# Shaping a nanobody against a Desulfofervidus nucleotidyltransferase domain

An arginine stands on one of the target's helices, a turn away from a phenylalanine, with a long, greasy stem and a positively charged tip. The target is a nucleotidyltransferase domain-containing protein from Desulfofervidus auxilii, and the binder is a nanobody with the recognition loops CDR1, CDR2 and CDR3.

Target sequence: MKQPKEYLPSVRIRFLDRGKILRELKELSLTLKKERQDVISIILFGSLAKGNYTGGSDADIIIIVKHSKKDLVERIFEFRKYFLNCSIPVDVLVYTEEEIKKMQHEGFIDSVMKEGVNLTCL

Starting nanobody: QVQLVESGGGSVQAGGSLRLSCAASGNTNSIDFAGWFRQAPGKEREGVAALVPKQGRTYYADSVKGRFTVSLDNAKNTVYLQMNSLKPEDTALYYCAAELSSSKGSSDPSSGDLYWGQGTQVTVSA

Computed backbone of the complex, before any changes:
């Protein structure tokens, strides 16, 4: 028996051109950094960063900011708009430098820092 | 004109449950983002839960994770917040916010309109 869904996923199955997506993400990231002086860096992580993505993969990014008084939900609301023009869905997390420093002993942040692609270099 | 109307607030005892609703009315397109926010007297507004339908993702503040659930009924264009195991510190005015798809297509996705409801009061007594 199938239960009704309360929302519809927007994920599509398709072949991804990683090089194109990386260029899109870099351009959007540089625009964000120009518009928001509090942004320090933007890092791609997850399957797209590692190269083990599928046609249905989203892009996963972490935005590191100098300071914020807002909680995680408000930060996602504030920053997700900068990535609406990417040709695939973008999942956005936002942390302060202090939060990143406190989380460096966690496997997740360690993996992001070691395996991630910094979108705001160059 | 698009309007968001919250309902379902009220008074409950600690440990109780409430379900908030946020109905979008008018000539509305699909919901691209929905969020619940709250503000207690003398405190700054805080985000409680968010839903991004295209990504199929939900987000929660740490203070409510495991107790609150956000959901969307596309047929009714209505966003819900199921609040379980309520605590006195959940007492606040709860607002919904939603960003709706533009009727002009995708040529300027940054022009999507953000709408706020007027709020519904939730009071949790010890």
């Amino acid at each position: 028996m199938k239960q009704p869904k309360e929302y519809l996923p927007s994920v599509r199955i398709r072949f991804l051109d990683r090089g194109k997506i990386l260029r899109e993400l870099k351009e959007l990231s540089l625009t964000l950094k120009k518009e928001r002086q509090d942004v320090i860096s933007i890092i791609l992580f997850g399957s797209l960063a590692k190269g083990n993505y599928t046609g249905g993969s989203d892009a996963d990014i972490i935005i590191i900011v100098k300071h914020s008084k807002k909680d995680l939900v408000e930060r996602i609301f504030e920053f997700r708009k900068y990535f609406l023009n990417c040709s695939i869905p973008v999942d956005v997390l936002v942390y302060t430098e202090e939060e990143i420093k406190k989380m460096q002993h966690e496997g997740f942040i360690d993996s992001v820092m070691k395996e991630g692609v910094n979108l705001t270099c160059l | 004109q698009v309007q968001l109307v919250e309902s379902g607030g009220g008074s409950v005892q600690a440990g109780g449950s409430l379900r908030l609703s946020c109905a979008a009315s008018g000539n509305t397109n699909s919901i691209d983002f929905a969020g619940w926010f709250r503000q207690a007297p003398g405190k700054e507004r805080e985000g409680v839960a968010a839903l991004v339908p295209k990504q199929g993702r939900t987000y929660y503040a740490d203070s409510v994770k495991g107790r609150f659930t956000v959901s969307l009924d596309n047929a009714k264009n209505t966003v819900y917040l199921q609040m379980n195991s309520l605590k006195p510190e959940d007492t606040a005015l709860y607002y919904c916010a939603a960003e709706l798809s533009s009727s002009k297509g995708s040529s300027d996705p940054s022009s999507g309109d953000l709408y706020w409801g007027q709020g519904t009061q939730v009071t949790v007594s010890a």

Nothing here is measured in a lab: the structures are computed, and each effect is judged by how a prediction model scores the interface. Numbering is sequential along each chain, with no antibody scheme. Each mutant is compared with the template, the best design so far. We begin with a nanobody that the model cannot place reliably.

## Phe33Trp and Leu51Val

What happens if we enlarge a CDR1 ring with Phe33Trp and shorten a CDR2 side chain with Leu51Val? The mutant is predicted to bind worse, and the template stays. Neither design has a dependable placement, so contacts cannot tell us why.

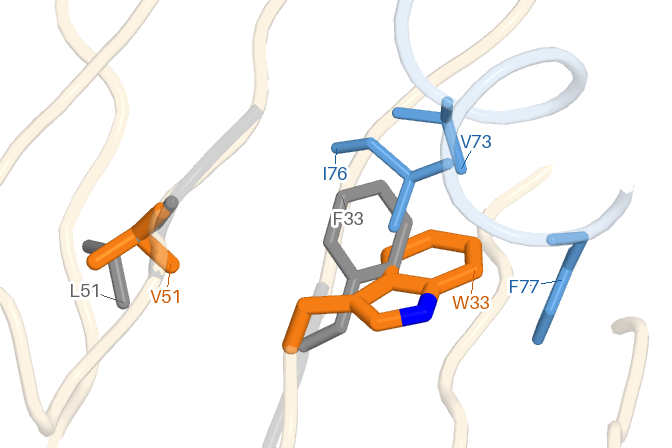
Phe33Trp and Leu51Val near target Val73, Ile76 and Phe77, with the old binder overlaid on the new pose, old side chains gray, new ones orange and target residues blue. The close-ups each come from a single predicted structure, whose polar contacts are dashed; the text follows the consensus of the predictions, so the two can differ.

## Leu51Tyr and Tyr59Trp

How about more aromatic bulk in CDR2, through Leu51Tyr and Tyr59Trp? The calculation disfavors the pair, and we drop it. Large rings can bury plenty of surface, but the docking remains too uncertain to explain the result.

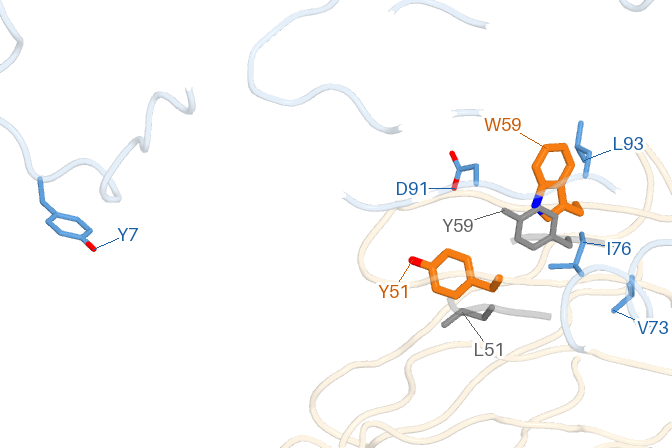
Leu51Tyr and Tyr59Trp with target Tyr7, Val73, Ile76, Asp91 and Leu93.

## Pro53Leu

Does Pro53Leu, which lifts proline's restraint on the CDR2 backbone, make a difference? Computed binding is essentially unchanged. The nanobody still finds no convincing position, and the template keeps its proline.

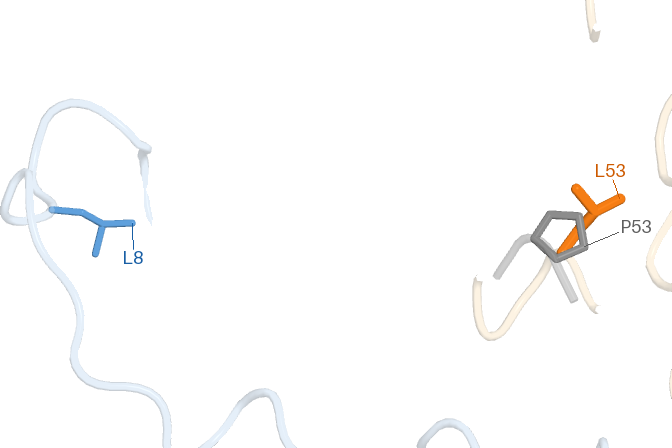
Pro53Leu with target Leu8.

## Lys54Arg

What should we expect from Lys54Arg, which trades one positive CDR2 residue for another? Computed binding goes up, and this mutant becomes the template.

We now have a credible complex. Binder Arg54 forms a salt bridge with target Asp58, hydrogen-bonds to the backbone of Gly56 and rests against Pro89. Arginine's flat tip offers more hydrogen-bond donors than lysine's amine, which plausibly suits these target loops.

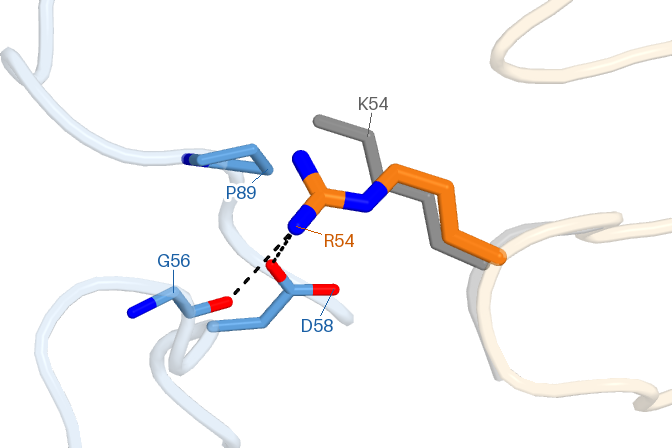
Lys54Arg with target Gly56, Asp58 and Pro89, the old binder overlaid on the new pose.

## Ser107Tyr

And if Ser107Tyr puts a large ring into CDR3? The mutant is superior by the score, so we carry it forward. The serine has no consistent partner, whereas the tyrosine lies against target Tyr82 and Asn85, and its backbone hydrogen-bonds to Asn85. The added reach may give CDR3 a foothold.

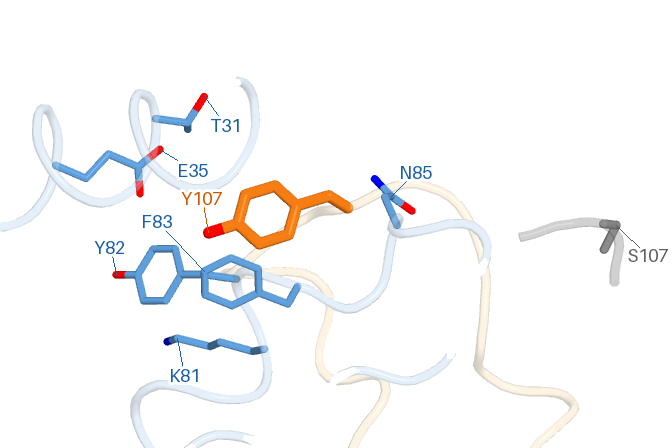
Ser107Tyr near target Lys81, Tyr82, Phe83 and Asn85, the old binder overlaid on the new pose.

## Arg54Phe

How does CDR2 respond when Arg54Phe exchanges a charge for a ring? Predicted binding falls sharply, and Arg54 stays. In the current template, the arginine leans on target Pro89. Phenylalanine could in principle do that too, yet the model can no longer place the nanobody reliably. Since lysine is also inferior, arginine's shape and polarity probably matter together.

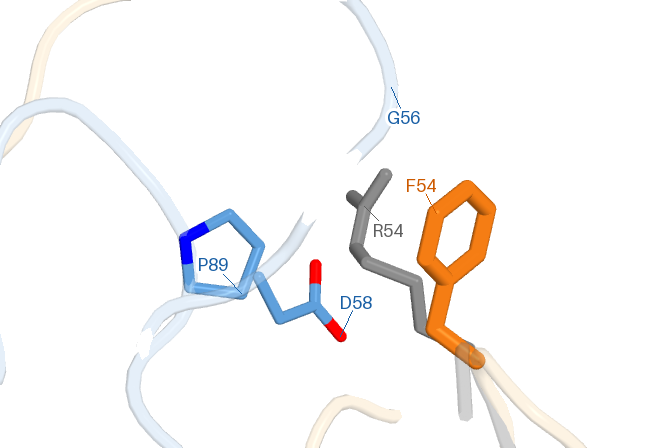
Arg54Phe with target Gly56, Asp58 and Pro89, the mutant overlaid on the earlier pose.

## Ala50Ile and Tyr59Ser

What if we redistribute bulk in CDR2 with Ala50Ile and Tyr59Ser? The calculation strongly disfavors this mutant, and we keep neither mutation.

In the template, Ala50 grazes target Val73, while Tyr59 covers target Ile76 and Leu93 and hydrogen-bonds to Asp91. The mutant has no trustworthy pose. Serine may uncover that hydrophobic patch, or isoleucine may crowd the helix, and we cannot separate the effects.

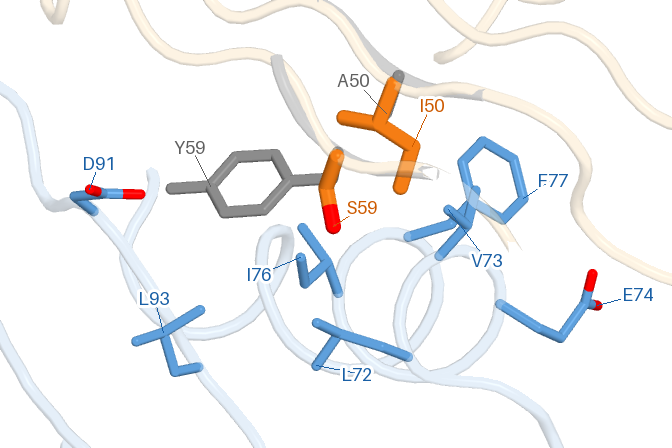
Ala50Ile and Tyr59Ser near target Val73, Ile76, Asp91 and Leu93, the mutant overlaid on the earlier pose.

## Val52Tyr

Where does Val52Tyr, with its longer reach from CDR2, take us? The score stays about level, so the template retains valine.

Valine only brushes target Arg80. Tyrosine meets target Ile76 and Asp91 and hydrogen-bonds to the Val92 backbone, while binder Tyr59 picks up target Leu72. However, target Asp91 loses its packing with binder Gln55 and its hydrogen bond with Tyr59. The gains and losses appear to cancel.

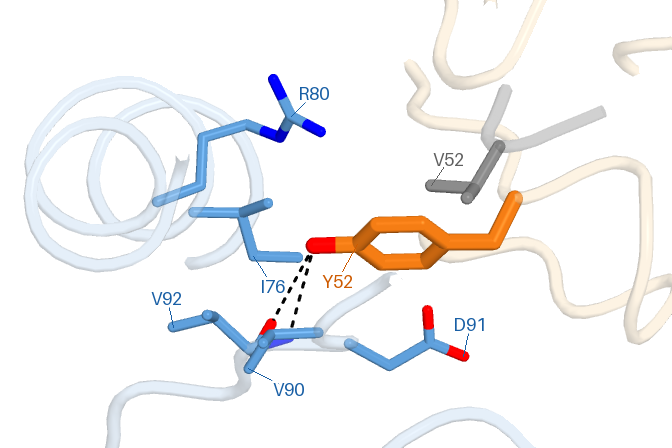
Val52Tyr with target Ile76, Arg80, Val90, Asp91 and Val92.

## Ser106Tyr

What does a neighboring CDR3 tyrosine, from Ser106Tyr, do? Predicted binding hardly moves, and we leave the mutation behind. The serine's backbone hydrogen-bonds to target Asn85, whereas the tyrosine makes no lasting contact. That bond seems to count for little.

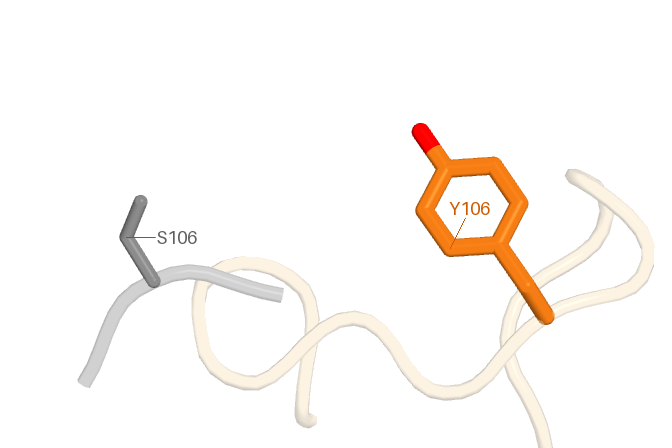
Ser106Tyr, the old binder overlaid on the new pose, with no target residue near enough to draw.

## Phe33Leu and Gly112Ala

Suppose we combine Phe33Leu in CDR1 with Gly112Ala in CDR3: which way does it go? The mutant is predicted to bind better, and both mutations enter the template.

Phe33 sits against target Phe77 and Arg80, and leucine keeps these partners while adding Ile76. Elsewhere, binder Tyr59, Glu99 and Tyr107 gain packing with target Leu72, Arg80 and Ser87, respectively. Binder Arg54 leaves target Pro89, and binder Gln55 leaves target Asp58 and Asp91.

Leucine may fit the helix more neatly. Position 112 has no regular target contact before or after, but alanine could stiffen its loop, so neither mutation gets sole credit.

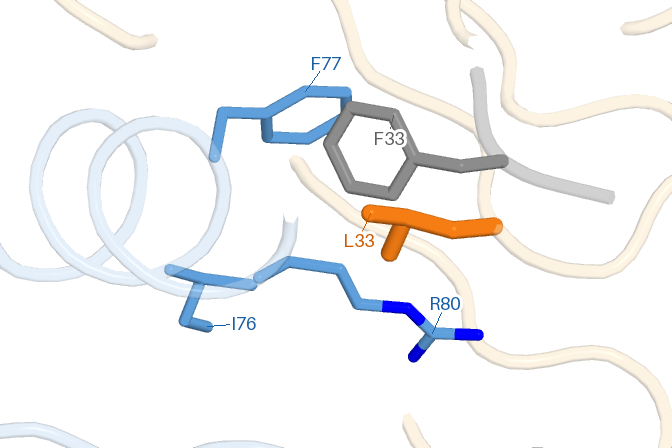
Phe33Leu with target Ile76, Phe77 and Arg80.

## Gly35Val and Val52His

What comes of adding a CDR1 side chain with Gly35Val and a polar CDR2 ring with Val52His? Computed binding goes down, and the template stands.

Both positions go from glancing to fuller contact: Val35 presses on target Phe77, and His52 packs against and hydrogen-bonds to target Asp91. Binder Arg54, Leu114 and Trp116 also gain packing. Yet binder Phe37 slips off target Val73, and binder Glu99 stops packing against target Arg80. Perhaps those losses matter more, since new contacts alone do not guarantee a better fit.

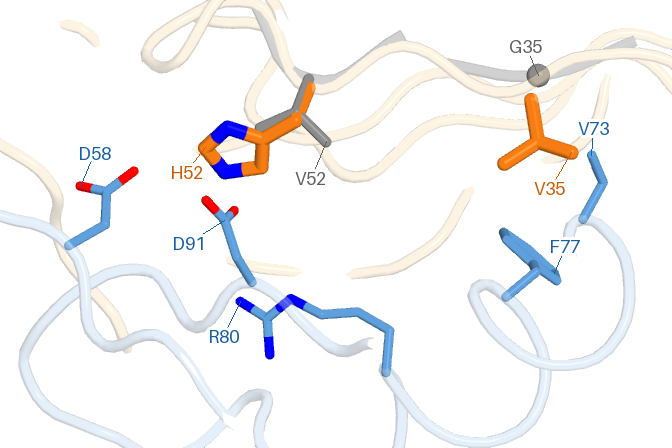
Gly35Val and Val52His with target Asp58, Val73, Phe77, Arg80 and Asp91.

## Val52Tyr with Leu33 and Ala112 in place

How does Val52Tyr fare now that the template carries Leu33 and Ala112? Here the calculation favors it, and we adopt it.

Where valine skims target Arg80 and Asp91, tyrosine nestles against Ile76, Asp91 and Val92 and hydrogen-bonds to the Val92 backbone. Nothing is lost elsewhere this time. Binder Gln55 has already left target Asp91, so the ring may now arrive at less cost. A mutation's value can depend on its surroundings.

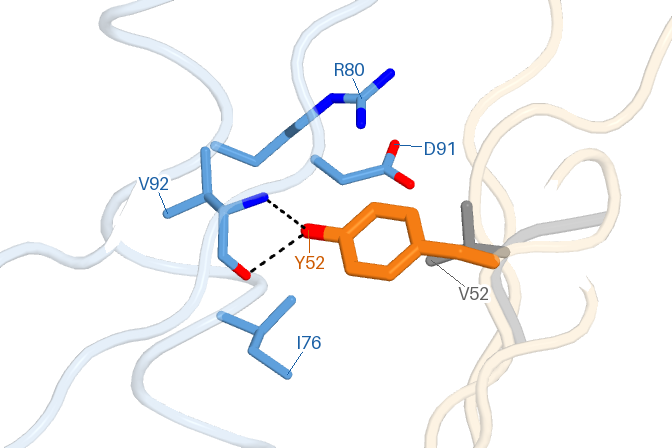
Val52Tyr with target Ile76, Arg80, Asp91 and Val92.

## Asn29Arg and Tyr59Phe

What if Asn29Arg adds a charge to CDR1 while Tyr59Phe removes a hydroxyl from CDR2? By the score the pair is superior, and it joins the template.

Neither residue at position 29 engages the target consistently. Phe59 keeps the tyrosine's packing against target Leu72, Ile76 and Leu93, suggesting that this greasy patch needs no hydroxyl. The gains appear elsewhere: binder Asp32 and Arg57 form salt bridges with target Arg80 and Asp91, respectively, and binder Tyr52 reaches Arg80. Either mutation could be responsible.

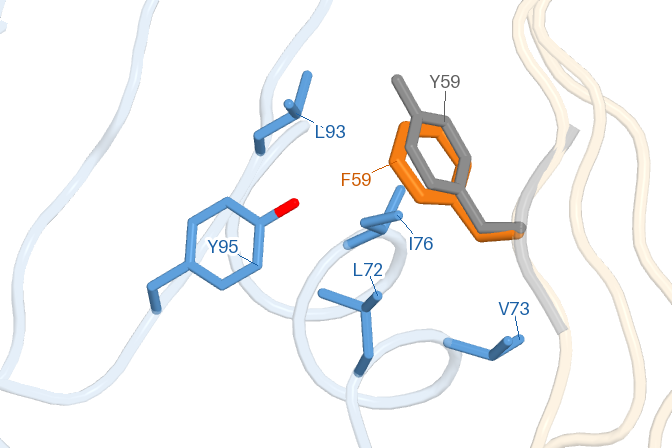
Tyr59Phe with target Leu72, Val73, Ile76, Leu93 and Tyr95.

## Leu33Tyr

How does the target's helix receive a hydroxyl-bearing CDR1 ring, from Leu33Tyr? The mutant is predicted to bind far worse, so leucine remains.

Tyrosine keeps target Phe77 and Arg80 but loses Ile76, and the nanobody shifts. New contacts form with target Glu74, Phe77 and Arg80. However, binder Asp32 loses its salt bridge to Arg80, and binder Gly47 and Gln55 lose their hydrogen bonds to target Asp71 and Asp60. The larger side chain probably pushes the interface out of alignment.

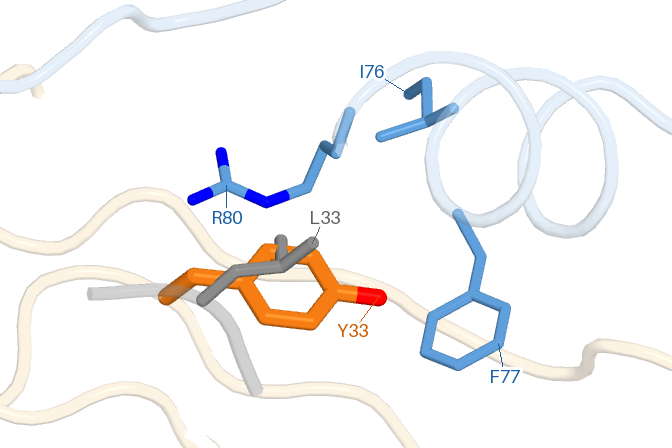
Leu33Tyr with target Ile76, Phe77 and Arg80.

## Leu33Tyr and Glu99Gln

What happens when Leu33Tyr comes with Glu99Gln, which neutralizes a CDR3 charge? Computed binding drops steeply relative to the template, and we discard both.

This time Tyr33 retains all of leucine's partners and hydrogen-bonds to the backbone of target Val73, so its contacts do not explain the drop. Gln99 still lies along target Arg80, but a hydrogen bond replaces the salt bridge. That exchange may cost something, though tyrosine alone is already strongly disfavored.

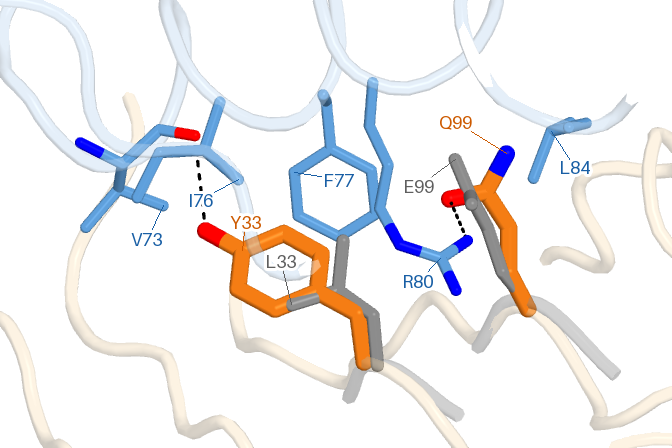
Leu33Tyr and Glu99Gln with target Val73, Ile76, Phe77, Arg80 and Leu84.

## Arg57Lys

Does the kind of positive residue matter for Arg57Lys in CDR2? The calculation shows no real preference, and the template keeps arginine. Lysine preserves the salt bridges to target Asp60 and Asp91 but gives up contact with Phe45. Binder Tyr52 also stops packing against target Val92, and binder Gln55 loses its hydrogen bond to Asp60. Charge seems to be the main requirement here.

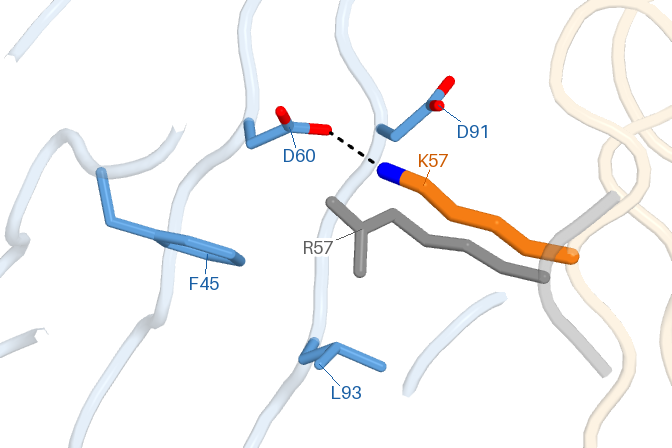
Arg57Lys with target Phe45, Asp60, Asp91 and Leu93.

## Tyr107Val

What follows if Tyr107Val replaces the CDR3 ring with a short, branched side chain? The mutant is predicted to bind about equally well, and the template is unchanged. Tyrosine rests on target Leu84 and Asn85, whereas valine has no persistent partner. This foothold may matter less now that the rest of the interface is established.

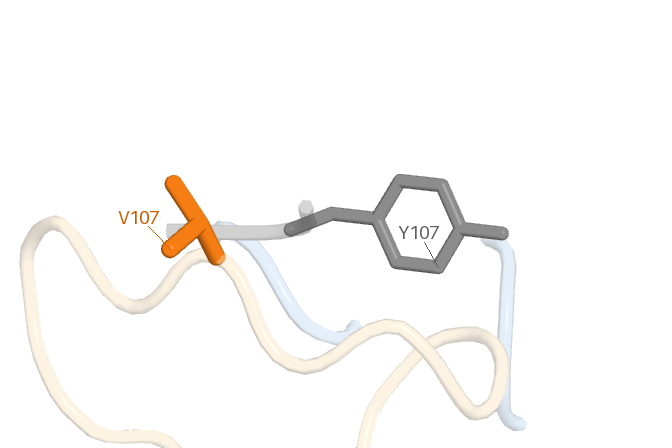
Tyr107Val, the old binder overlaid on the new pose, with no target residue near enough to draw.

## What this target wants

The best design carries Asn29Arg, Phe33Leu, Val52Tyr, Lys54Arg, Tyr59Phe, Ser107Tyr and Gly112Ala. It is predicted to bind far better than the start, with a confidently modelled interface.

Its sequence: QVQLVESGGGSVQAGGSLRLSCAASGNTRSIDLAGWFRQAPGKEREGVAALYPRQGRTFYADSVKGRFTVSLDNAKNTVYLQMNSLKPEDTALYYCAAELSSSKGSYDPSSADLYWGQGTQVTVSA

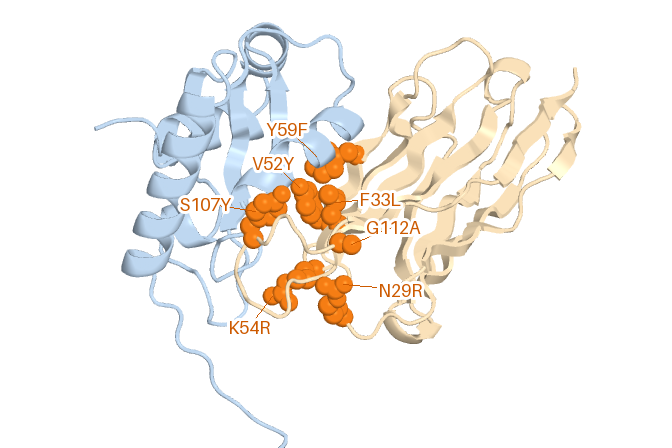
The final complex, with the target pale blue, the binder pale orange and side chains that differ from the start as orange spheres.

The predictions favor a close hydrophobic fit over the target's helix. Binder Leu33 meets target Ile76, Phe77 and Arg80, with binder Phe37, Ala97 and Leu114 also gathered around Phe77. Phenylalanine at binder position 59 covers target Leu72, Ile76 and Leu93, while tyrosine at 52 links the helix to the strand at target Val92.

Around this core, they favor complementary charges. Target Arg80, our opening arginine, pairs with binder Asp32 and Glu99, and target Glu74 pairs with binder Arg45. Binder position 54, facing target Asp58, does best with arginine, whereas position 57 accepts arginine or lysine opposite target Asp60 and Asp91. Positions 106 and 107 look more forgiving once the interface has formed.

The predictions argue against tyrosine at binder position 33 and phenylalanine at 54. Less certainly, because the evidence comes from paired mutations, they also discourage tryptophan at 33 or 59, serine at 59, histidine at 52 and added bulk at 35 or 50.